Biochemist: The target is a transcriptional regulator of the FadR/GntR family from the bacterium Sulfitobacter indolifex, and the chain may be just one domain of it. Proteins of this family bind DNA and control transcription.
Target sequence: MTSTERRRLLKQTIVARRGVEIMIAELAVAEATDAALDGVESYLKHADSDLVRTKLAHAIDLEFEKKVAWATGNPYVAALQDEAHRYFRAVWEAEKIMPHSADVRSAQHWEILASLRARDSKRAVELMTAHLDAQGLGNNPSN
The binder is a minibinder of 73 residues.
Starting binder: MSAVEELMEALRAGEDEEELERLVREFARRQGYDPDDPRVRRLIRLAVQLYESFGDRHLDTIARGIVFLLENM

A model of the two together, with the target as the first chain:
């Protein structure tokens, strides 16, 4: 498979994942209880304390998105996300694409959580979209 | 009719889980997918399970998610 073909496949999986993660953000705004969102917050506090120790800057990290899906309280939402993550991870790992910094990821995660607590669907979708675009080949604002 | 609208109609038409799965399998076949392909089968089951969980409450959102994955397999 050529480099060009791999890049096209990566772009396709990014599109698929974006659609699913935006769907999940919309569902979480509507369905996640405040107690479930406390669980997402607890994860972020824990992840921030461990971030330096684990060198996550060199690996793709989908755990925040998984916590958001589980916060909807529906295991089939999580299962659908797993399908999107399987396709995305397989192509991403083959391409050896480096993610952006752990500090940027953390800041974005906290902004997304704030939008979920505010029940602001438009903001949640905007923030998730920007977060996913920053991870991939796509529409980075610096382009 | 778009693939999203077709899937929404299939999910609304089913009266029980067996009929929902049959209609969603027929939808997948009409869209050009093999409903016995393992990846397609998982998406068919998830569509039915998600609809059973939420009913009409999030039908458009569910259908969009399923179609996104089918189109980008």
């Amino acid at each position: 498979m050529t480099s060009t073909e791999r890049r096209r496949l990566l772009k396709q999986t990014i599109v698929a994942r974006r659609g699913v993660e935006i769907m999940i953000a919309e569902l979480a705004v509507a369905e996640a209880t405040d107690a479930a969102l406390d669980g997402v917050e607890s994860y972020l506090k824990h992840a921030d304390s461990d971030l330096v120790r684990t060198k996550l800057a060199h690996a793709i990290d989908l755990e925040f998105e998984k916590k958001v899906a589980w916060a909807t309280g529906n295991p089939y939402v999580a299962a659908l996300q797993d399908e999107a993550h399987r396709y995305f991870r397989a192509v991403w790992e083959a391409e050896k694409i480096m993610p952006h910094s752990a500090d940027v990821r953390s800041a974005q995660h906290w902004e997304i959580l704030a939008s979920l607590r505010a029940r602001d669907s438009k903001r949640a979708v905007e923030l998730m979209t920007a977060h996913l675009d920053a991870q991939g080949l796509g529409n980075n604002p610096s382009n | 009719m778009s693939a999203v609208e077709e899937l929404m109609e299939a999910l609304r038409a089913g009266e029980d889980e067996e009929e929902l799965e049959r209609l969603v399998r027929e939808f997948a076949r009409r869209q050009g997918y093999d409903p016995d392909d393992p990846r397609v089968r998982r998406l068919i089951r998830l569509a039915v399970q998600l609809y059973e969980s939420f009913g009409d409450r999030h039908l458009d959102t569910i259908a969009r998610g399923i179609v996104f994955l089918l189109e980008n397999m």
Where on the target does it sit?

Structural biologist: On a mostly helical surface. The target's L9, A16, V20, M23, L27, V77, L80 and A84 make it greasy, Y76 and Y87 add aromatic rings, and E26, E31 and E83 add negative charge. N74 lies in a loop at the edge. The binder covers this surface with its helices 3 and 4. Both the structures and the verdicts on each sequence change are computed, inferred from a structure prediction model's confidence in the interface; nothing here is measured, and whether any of these designs really binds is unknown.

Biochemist: Start with R64K. In the starting design, R64 on binder helix 4 forms a salt bridge with the target's E26. Is this mutant predicted to bind more tightly or more loosely than the starting design?

Structural biologist: More loosely, by prediction, so the starting design remains the incumbent. The model finds no placement it trusts for K64. Lysine keeps the positive charge, so charge alone doesn't account for the loss, and the contacts don't say what does.

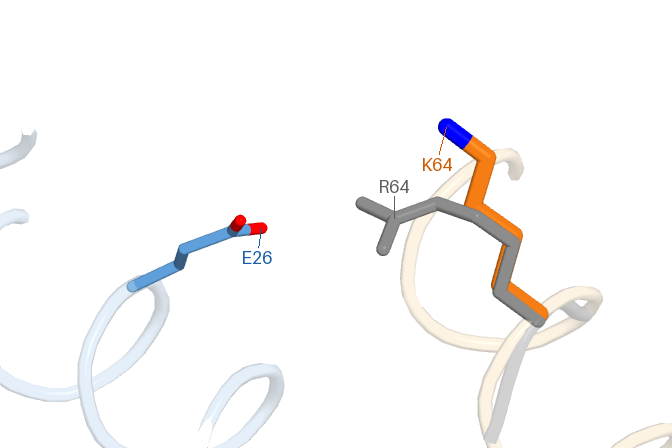
Close-up of R64K beside the target's E26, with the old side chain in gray, the new one in orange and the target residue in blue. Here and below, any dashes link polar atoms that lie close in one sampled model; a bond that most other predictions lack is treated as absent in the text.

Biochemist: Next is S53A. S53 sits on binder helix 3 and hydrogen-bonds to the target's N74. How does the mutant compare with the incumbent?

Structural biologist: It probably underperforms, so S53 stays. The interface is no longer confidently placed. A likely reason is that alanine has no hydroxyl, so it can't replace the hydrogen bond to N74.

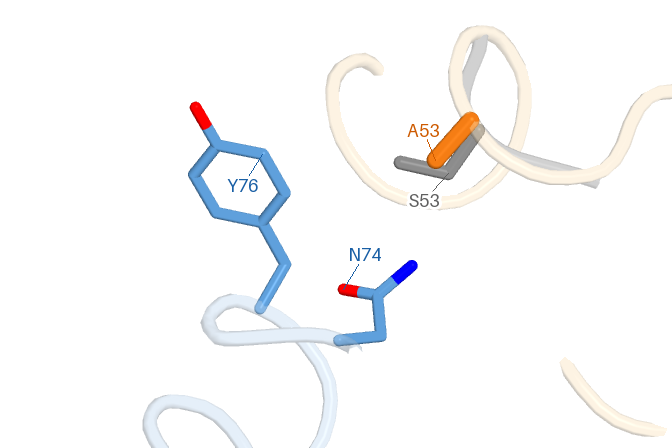
Close-up of S53A, with the target's N74 and Y76 drawn.

Biochemist: Then T61Y. T61, on binder helix 4, packs against the target's M23 and L27 and hydrogen-bonds to E26. Does the binder become less sticky with tyrosine there?

Structural biologist: Yes, much less sticky, according to the model, and T61 is kept. Y61 gets no dependable position against the target. Tyrosine still has a hydroxyl, so the problem may be its size: a large ring has to fit where a small side chain was.

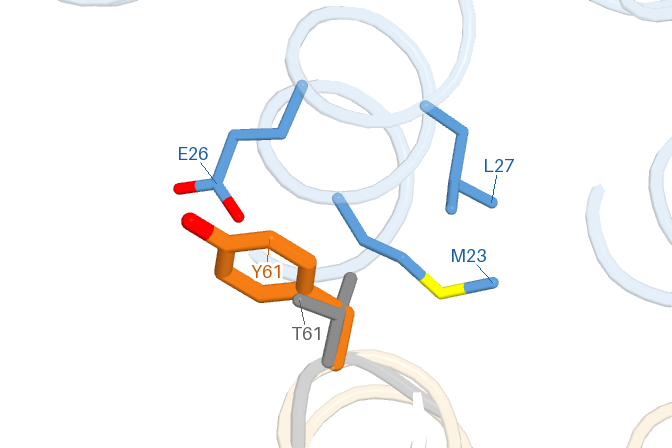
Close-up of T61Y, with the target's M23, E26 and L27 drawn.

Biochemist: Now a triple mutant, R39Y/F54Y/L69F. On helix 3, R39 packs on the target's Y87, and F54 packs on E31, N74 and V77. On helix 4, L69 packs on V20, L80, A84 and Y87. Tighter or looser than the incumbent?

Structural biologist: Tighter, the model expects, so all three mutations are carried forward in a new incumbent. Y54 keeps the contacts of F54, adds L27 and gains a hydrogen bond to N74. F69 now reaches A16 and E83 as well as V20, L80 and A84, though it gives up Y87. Y39 does little, just grazing E83. The added contacts at 54 and 69 may explain the gain, but the three mutations came together, so none can take the credit alone.

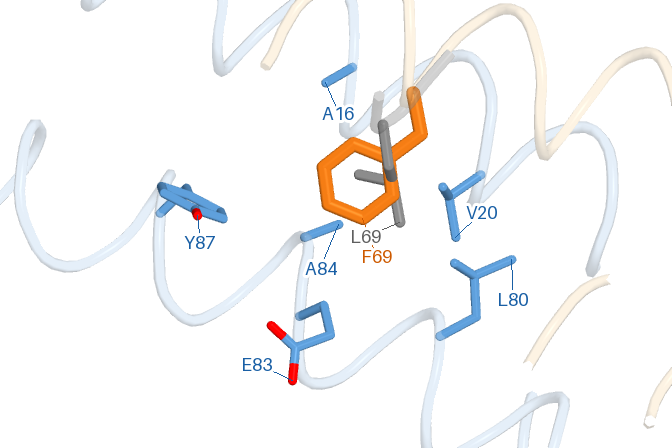
Close-up of L69F, with the target's A16, V20, L80, E83, A84 and Y87 drawn.

Biochemist: From that incumbent, take R42Q/Y54W/H58N. R42, on helix 3, pairs with the target's E83 in a salt bridge, close to the like-charged R86. Y54 has the contacts you just described. H58, on helix 4, packs on L27 and E31 and hydrogen-bonds to E31. What does the combination do?

Structural biologist: It probably underperforms the incumbent, and by a wide margin, so none of the three is kept. None of the new side chains is placed with confidence. Losing the positive charge opposite E83 is one plausible cause, but this mutant can't separate it from the other two changes.

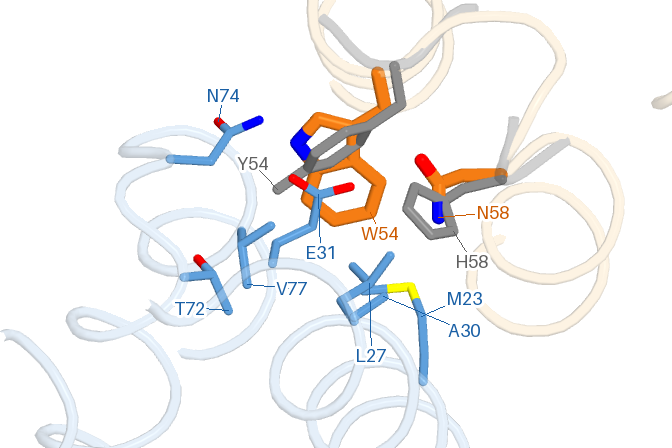
Close-up of Y54W and H58N, with the target's M23, L27, A30, E31, T72, N74 and V77 drawn.

Biochemist: L46I is a subtler change. L46, on helix 3, packs on the target's Y76, A79 and L80. Does the binder become less sticky?

Structural biologist: No, about equally sticky by prediction, and the incumbent stands with L46. I46 still packs on A79 and L80 but loses Y76, and Y54 loses its contact with V77. The two side chains are equally greasy and equal in size, which probably explains the small effect.

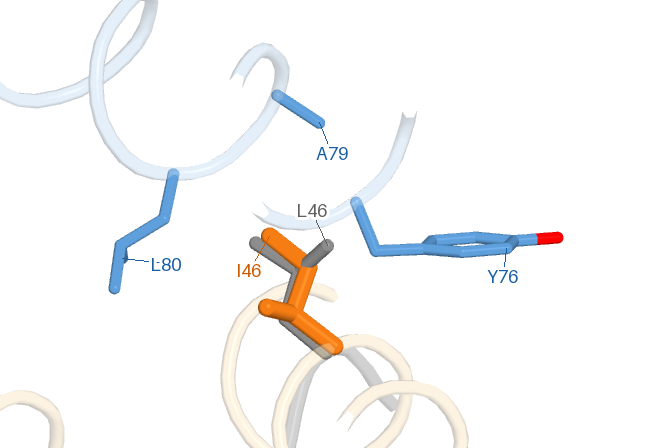
Close-up of L46I, with the target's Y76, A79 and L80 drawn.

Biochemist: At the end of helix 4, N72 packs on the target's V15 and A16. Is the N72D mutant predicted to bind more tightly or more loosely?

Structural biologist: Far more loosely, so N72 remains. D72 makes only slight contact with Q12 and A16. Elsewhere, L46 loses A79, Y54 loses V77 and the binder's I66 loses L80. Asparagine and aspartate are close in size, so the likely culprit is the new negative charge, set beside nonpolar V15 and A16.

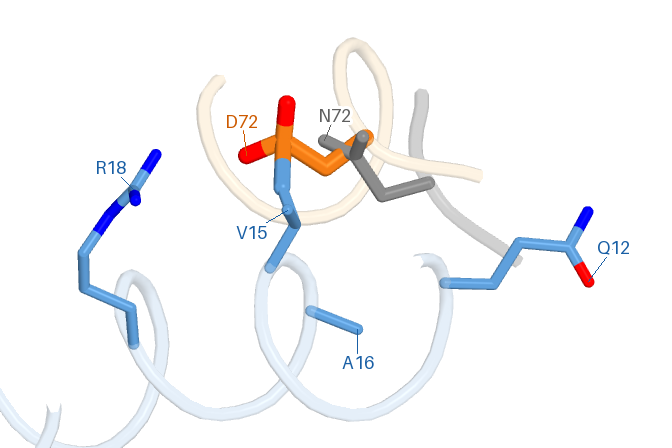
Close-up of N72D, with the target's Q12, V15, A16 and R18 drawn.

Biochemist: Q49D makes a similar swap on helix 3, where Q49 packs on the ring of the target's Y76. How does it compare with the incumbent?

Structural biologist: It probably underperforms badly, and Q49 is retained. The model can't settle how D49 meets the target. Aspartate is both shorter and charged, and either could spoil the packing on Y76.

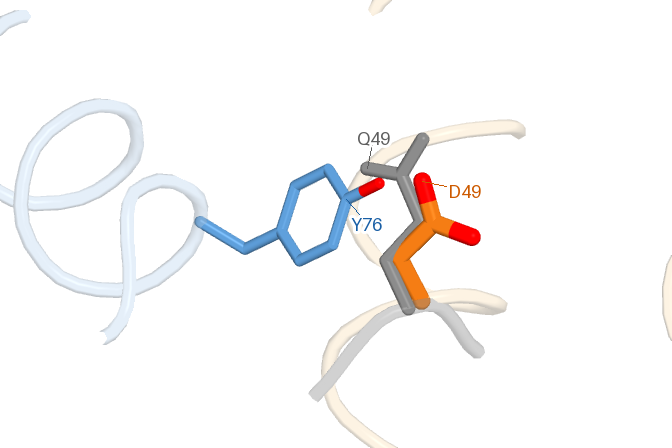
Close-up of Q49D, with the target's Y76 drawn.

Biochemist: Next, L43A/L46I/R57H. On helix 3, L43 makes only light contact with the target's L80, and L46 packs on Y76, A79 and L80. On helix 4, R57 forms a salt bridge with E31. Is this mutant less sticky?

Structural biologist: Yes, less sticky in the model's view, so the incumbent is unchanged. A43 has no steady contact, I46 keeps all three of its partners, and H57 only skims E31. Y54 also loses V77, and F69 loses A16. Since L46I alone is predicted to be neutral, suspicion falls on L43A, R57H or the combination, and the weakened charge pairing with E31 is one possible reason.

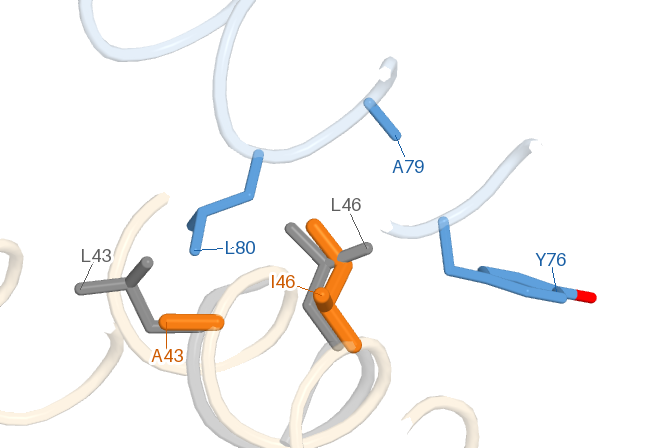
Close-up of L46I and L43A, with the target's Y76, A79 and L80 drawn.

Biochemist: Q49D appears again, now in Q49D/R57E/F69L. Q49 packs on the target's Y76, R57 bridges to E31, and F69 packs on A16, V20, L80, E83 and A84. Tighter or looser?

Structural biologist: Much looser, by prediction, and nothing is carried forward. None of the three positions has a trustworthy placement. Q49D is already predicted to be very damaging alone, so it may account for the result, and the mutant says little about R57E or F69L.

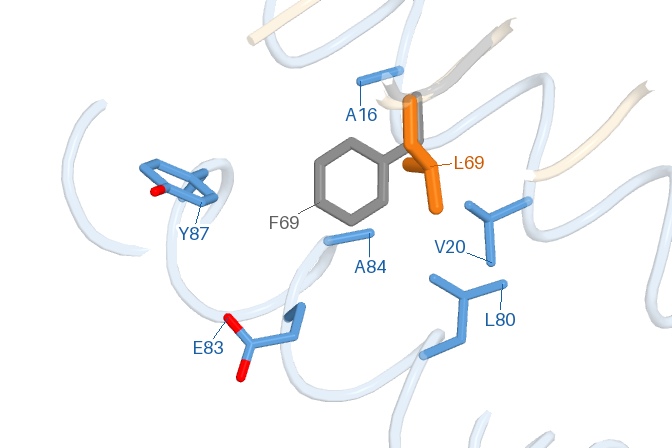
Close-up of F69L, with the target's A16, V20, L80, E83, A84 and Y87 drawn.

Biochemist: Y54S tests position 54 alone. Y54 packs on the target's L27, E31, N74 and V77 and hydrogen-bonds to N74. What is the effect?

Structural biologist: The mutant probably falls far short of the incumbent, so Y54 stays. S54 has no lasting contact, and the whole binder shifts. Y39 gains a hydrogen bond to E83, L50 gains L80 and H58 gains M23, but R42 no longer packs on E83, and the links from R57 and H58 to E31 are gone. Serine keeps a hydroxyl but has no ring, so the lost aromatic bulk is the likely reason.

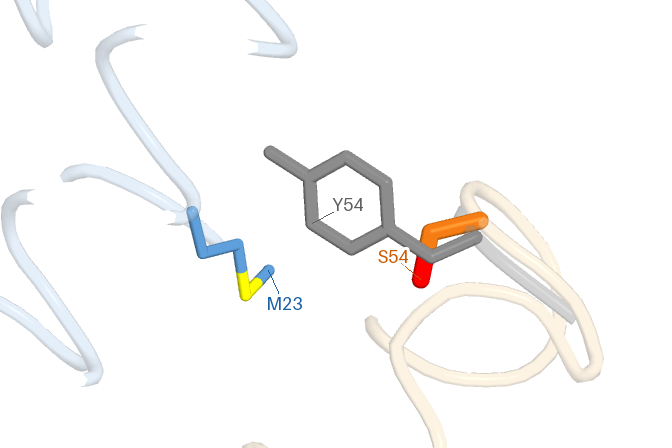
Close-up of Y54S, with the target's M23 drawn.

Biochemist: Another triple: R42A/T61S/F69L. R42 has its salt bridge with the target's E83, T61 packs on M23, E26 and L27 and hydrogen-bonds to E26, and F69 fills the space around L80 and A84. Does the binder become less sticky?

Structural biologist: Yes, far less sticky, the model predicts, and the incumbent keeps all three residues. No replacement is confidently placed. Alanine can't pair with E83, which may matter most, but the mutations aren't tested separately here.

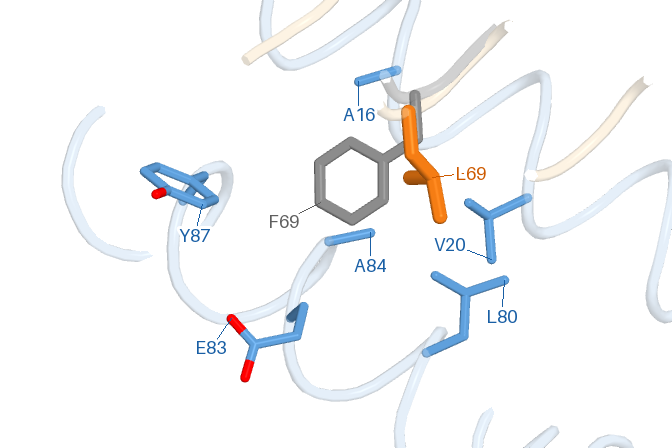
Close-up of F69L, with the target's A16, V20, L80, E83, A84 and Y87 drawn.

Biochemist: Back to L46, which packs on the target's Y76, A79 and L80, this time as L46M. Tighter or looser?

Structural biologist: Looser, by prediction, so L46 holds its place. M46 keeps A79 and L80 but not Y76. L46I alone drops the same contact without a predicted penalty, so the contacts don't explain this result.

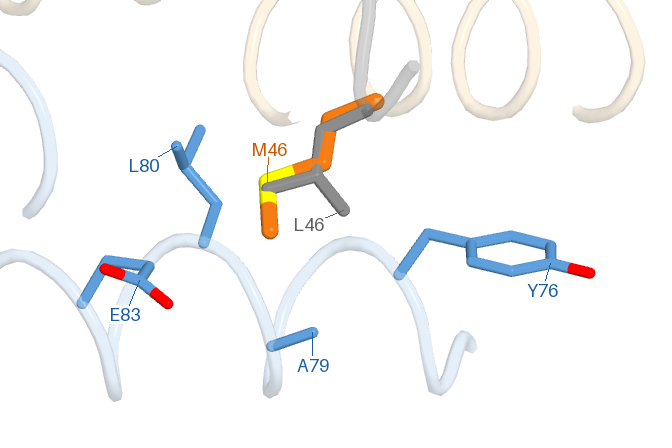
Close-up of L46M, with the target's Y76, A79, L80 and E83 drawn.

Biochemist: Now L50V/G65A/F69M. On helix 3, L50 packs on the target's Y76 and V77. On helix 4, G65 lightly touches G19, V20 and M23, and F69 packs on A16, V20, L80, E83 and A84. How does it compare?

Structural biologist: It probably underperforms the incumbent, which stays as it is. V50 keeps both contacts, and A65 packs on M23. M69 loses A16 and E83, while L46 loses Y76 and T61 loses L27. The loss of the aromatic ring at 69 may contribute, but the three changes can't be untangled.

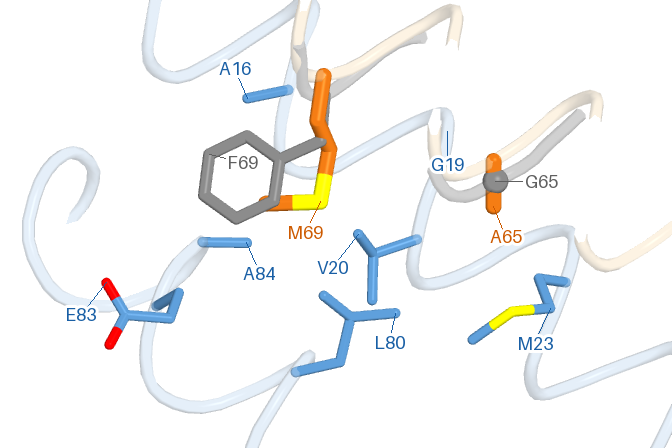
Close-up of F69M and G65A, with the target's A16, G19, V20, M23, L80, E83 and A84 drawn.

Biochemist: Y39R puts the original residue back at position 39, where Y39 only grazes the target's E83. Does that make the binder less sticky?

Structural biologist: No, stickier, according to the prediction, so R39 goes into a new incumbent alongside Y54 and F69. R39 packs on Y87 and hydrogen-bonds to it, which is probably why it does better. It also suggests that R39Y did not drive the earlier triple mutant's gain.

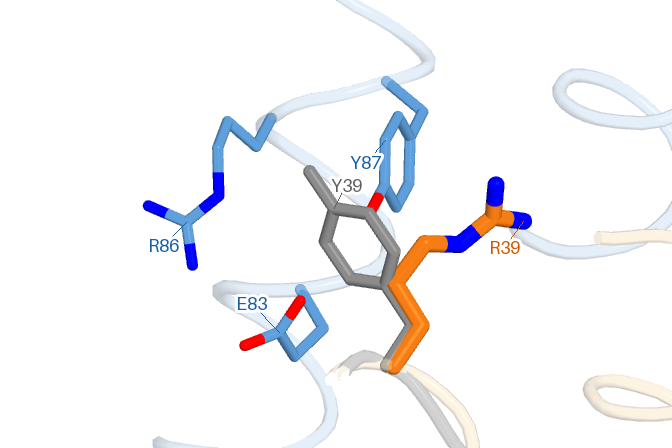
Close-up of Y39R, with the target's E83, R86 and Y87 drawn.

Biochemist: Q49F, then. In this incumbent, Q49 both packs on the target's Y76 and hydrogen-bonds to it. Is the mutant tighter or looser?

Structural biologist: Far looser, the model expects, and Q49 is kept. F49 has no reliable pose. Phenylalanine can't form the hydrogen bond and is bulkier, and either could be the reason.

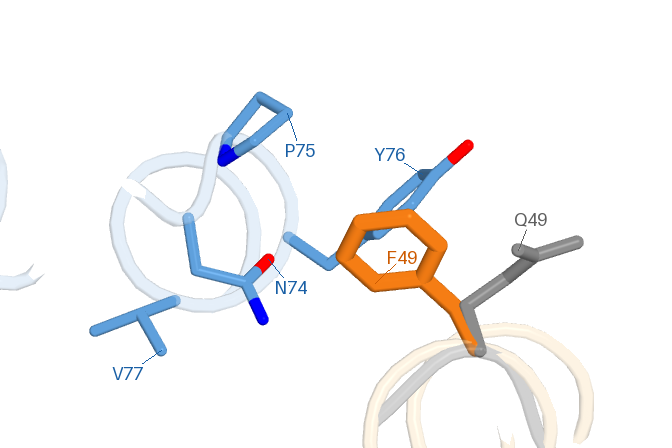
Close-up of Q49F, with the target's N74, P75, Y76 and V77 drawn.

Biochemist: R42N changes R42 by itself. R42 packs on the target's E83 and forms a salt bridge with it, near R86. What happens?

Structural biologist: The mutant probably does far worse than the incumbent, so R42 remains. N42 isn't placed with any confidence. Asparagine is polar but uncharged, so the lost charge pairing with E83 is the likely cause.

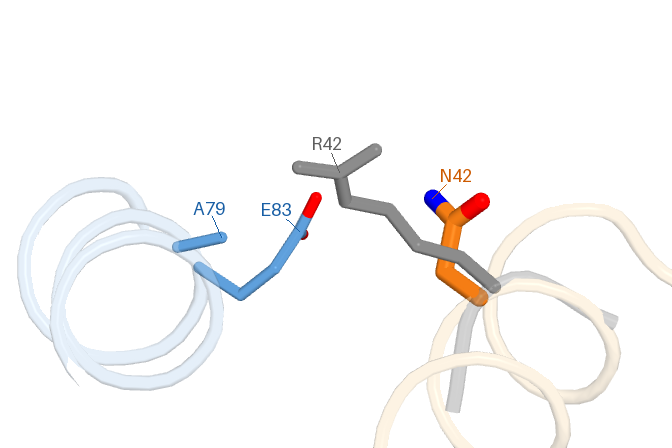
Close-up of R42N, with the target's A79 and E83 drawn.

Biochemist: On helix 4, consider H58Y. H58 packs on the target's L27 and E31 and hydrogen-bonds to E31. Does the binder become less sticky?

Structural biologist: No, it becomes stickier by prediction, and Y58 joins R39, Y54 and F69 in a new incumbent. Y58 packs on M23, E26 and L27 and hydrogen-bonds to E26 instead of E31. The binder shifts too: L43 gains E83, L50 gains L80 and T61 gains G19, while R42 no longer packs on E83 and Y54 gives up packing on E31 and N74. Tyrosine's larger ring probably helps it cover M23 and L27, though the shift may contribute.

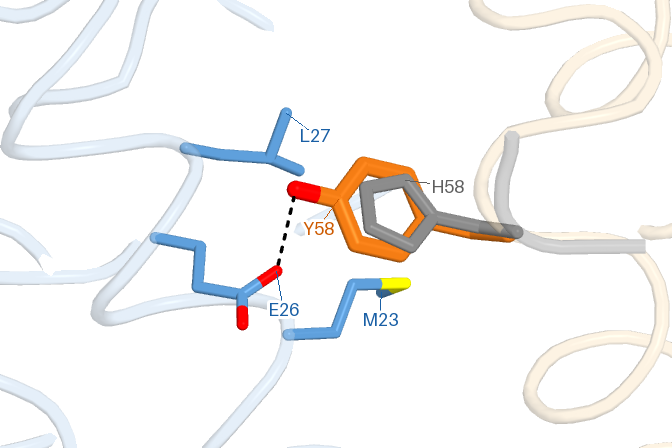
Close-up of H58Y, with the target's M23, E26 and L27 drawn.

Biochemist: With that shift, R42 keeps its salt bridge with the target's E83, still near R86. Is R42M tighter or looser than this incumbent?

Structural biologist: Looser, the model predicts, so R42 stays. M42 packs on E83, and R39 takes over a salt bridge to E83 while hydrogen-bonding to Y87, but L43 loses E83. Methionine has no charge to offer E83, and R39's new bridge apparently doesn't make up for that.

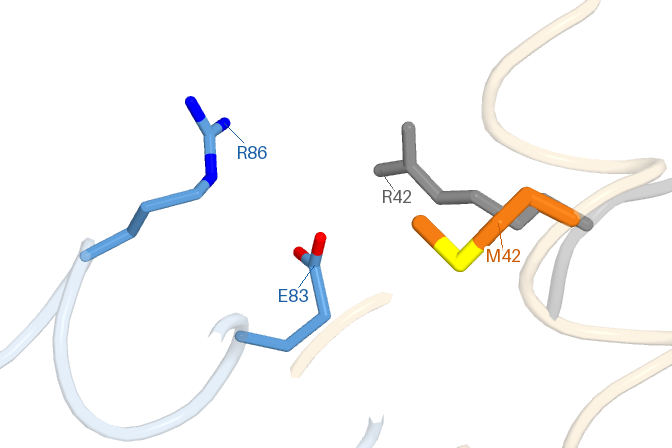
Close-up of R42M, with the target's E83 and R86 drawn.

Biochemist: Which design stands as the overall best?

Structural biologist: The incumbent with Y58. It differs from the starting design by F54Y, H58Y and L69F, with R39 as it was at the start, and it is predicted to be far better than that design.
Best binder: MSAVEELMEALRAGEDEEELERLVREFARRQGYDPDDPRVRRLIRLAVQLYESYGDRYLDTIARGIVFFLENM

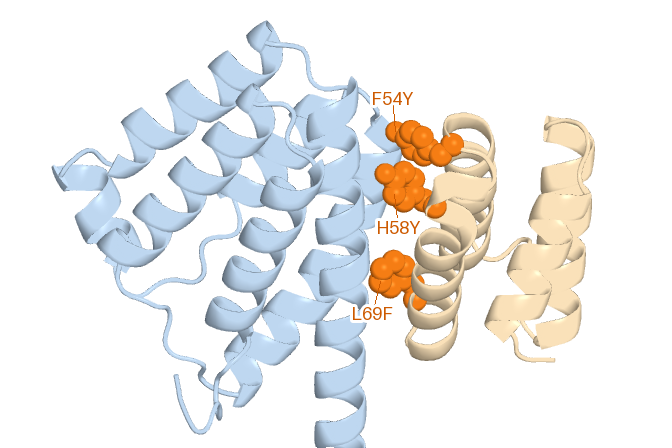
The whole complex, with the target in pale blue, the binder in pale orange and the side chains that differ from the starting design as orange spheres.

Biochemist: So what does this target want from a binder?

Structural biologist: The predictions favor a greasy, aromatic core with well-placed charge and polarity around it. On helix 3, position 42 wants arginine opposite the target's E83: asparagine and methionine each lose ground alone, and glutamine and alanine appear only in losing combinations. Arginine is also favored over tyrosine at 39, beside Y87.

Position 46 takes leucine or isoleucine about equally against A79 and L80, but methionine is disfavored. Position 49 wants glutamine against Y76, not aspartate or phenylalanine. S53 should keep its hydroxyl near N74. Position 54 wants an aromatic ring over L27 and V77; serine fails badly there in the model, and tryptophan is untested alone.

On helix 4, tyrosine is favored at 58, over M23 and L27 and within reach of E26. Position 61 should stay threonine, since tyrosine does badly; serine is seen only in a mixed mutant. Phenylalanine at 69 looks good against L80 and A84, but every test there came with other changes, so that lesson is tentative. F68 packs on L9, T13 and A16 and was never varied. N72 should not become aspartate.

What to avoid, then, is negative charge at 49 or 72, loss of the positive charge at 42, and a bulky ring at 49 or 61. All of this is what the model favors, and only an experiment can show whether the binder holds on.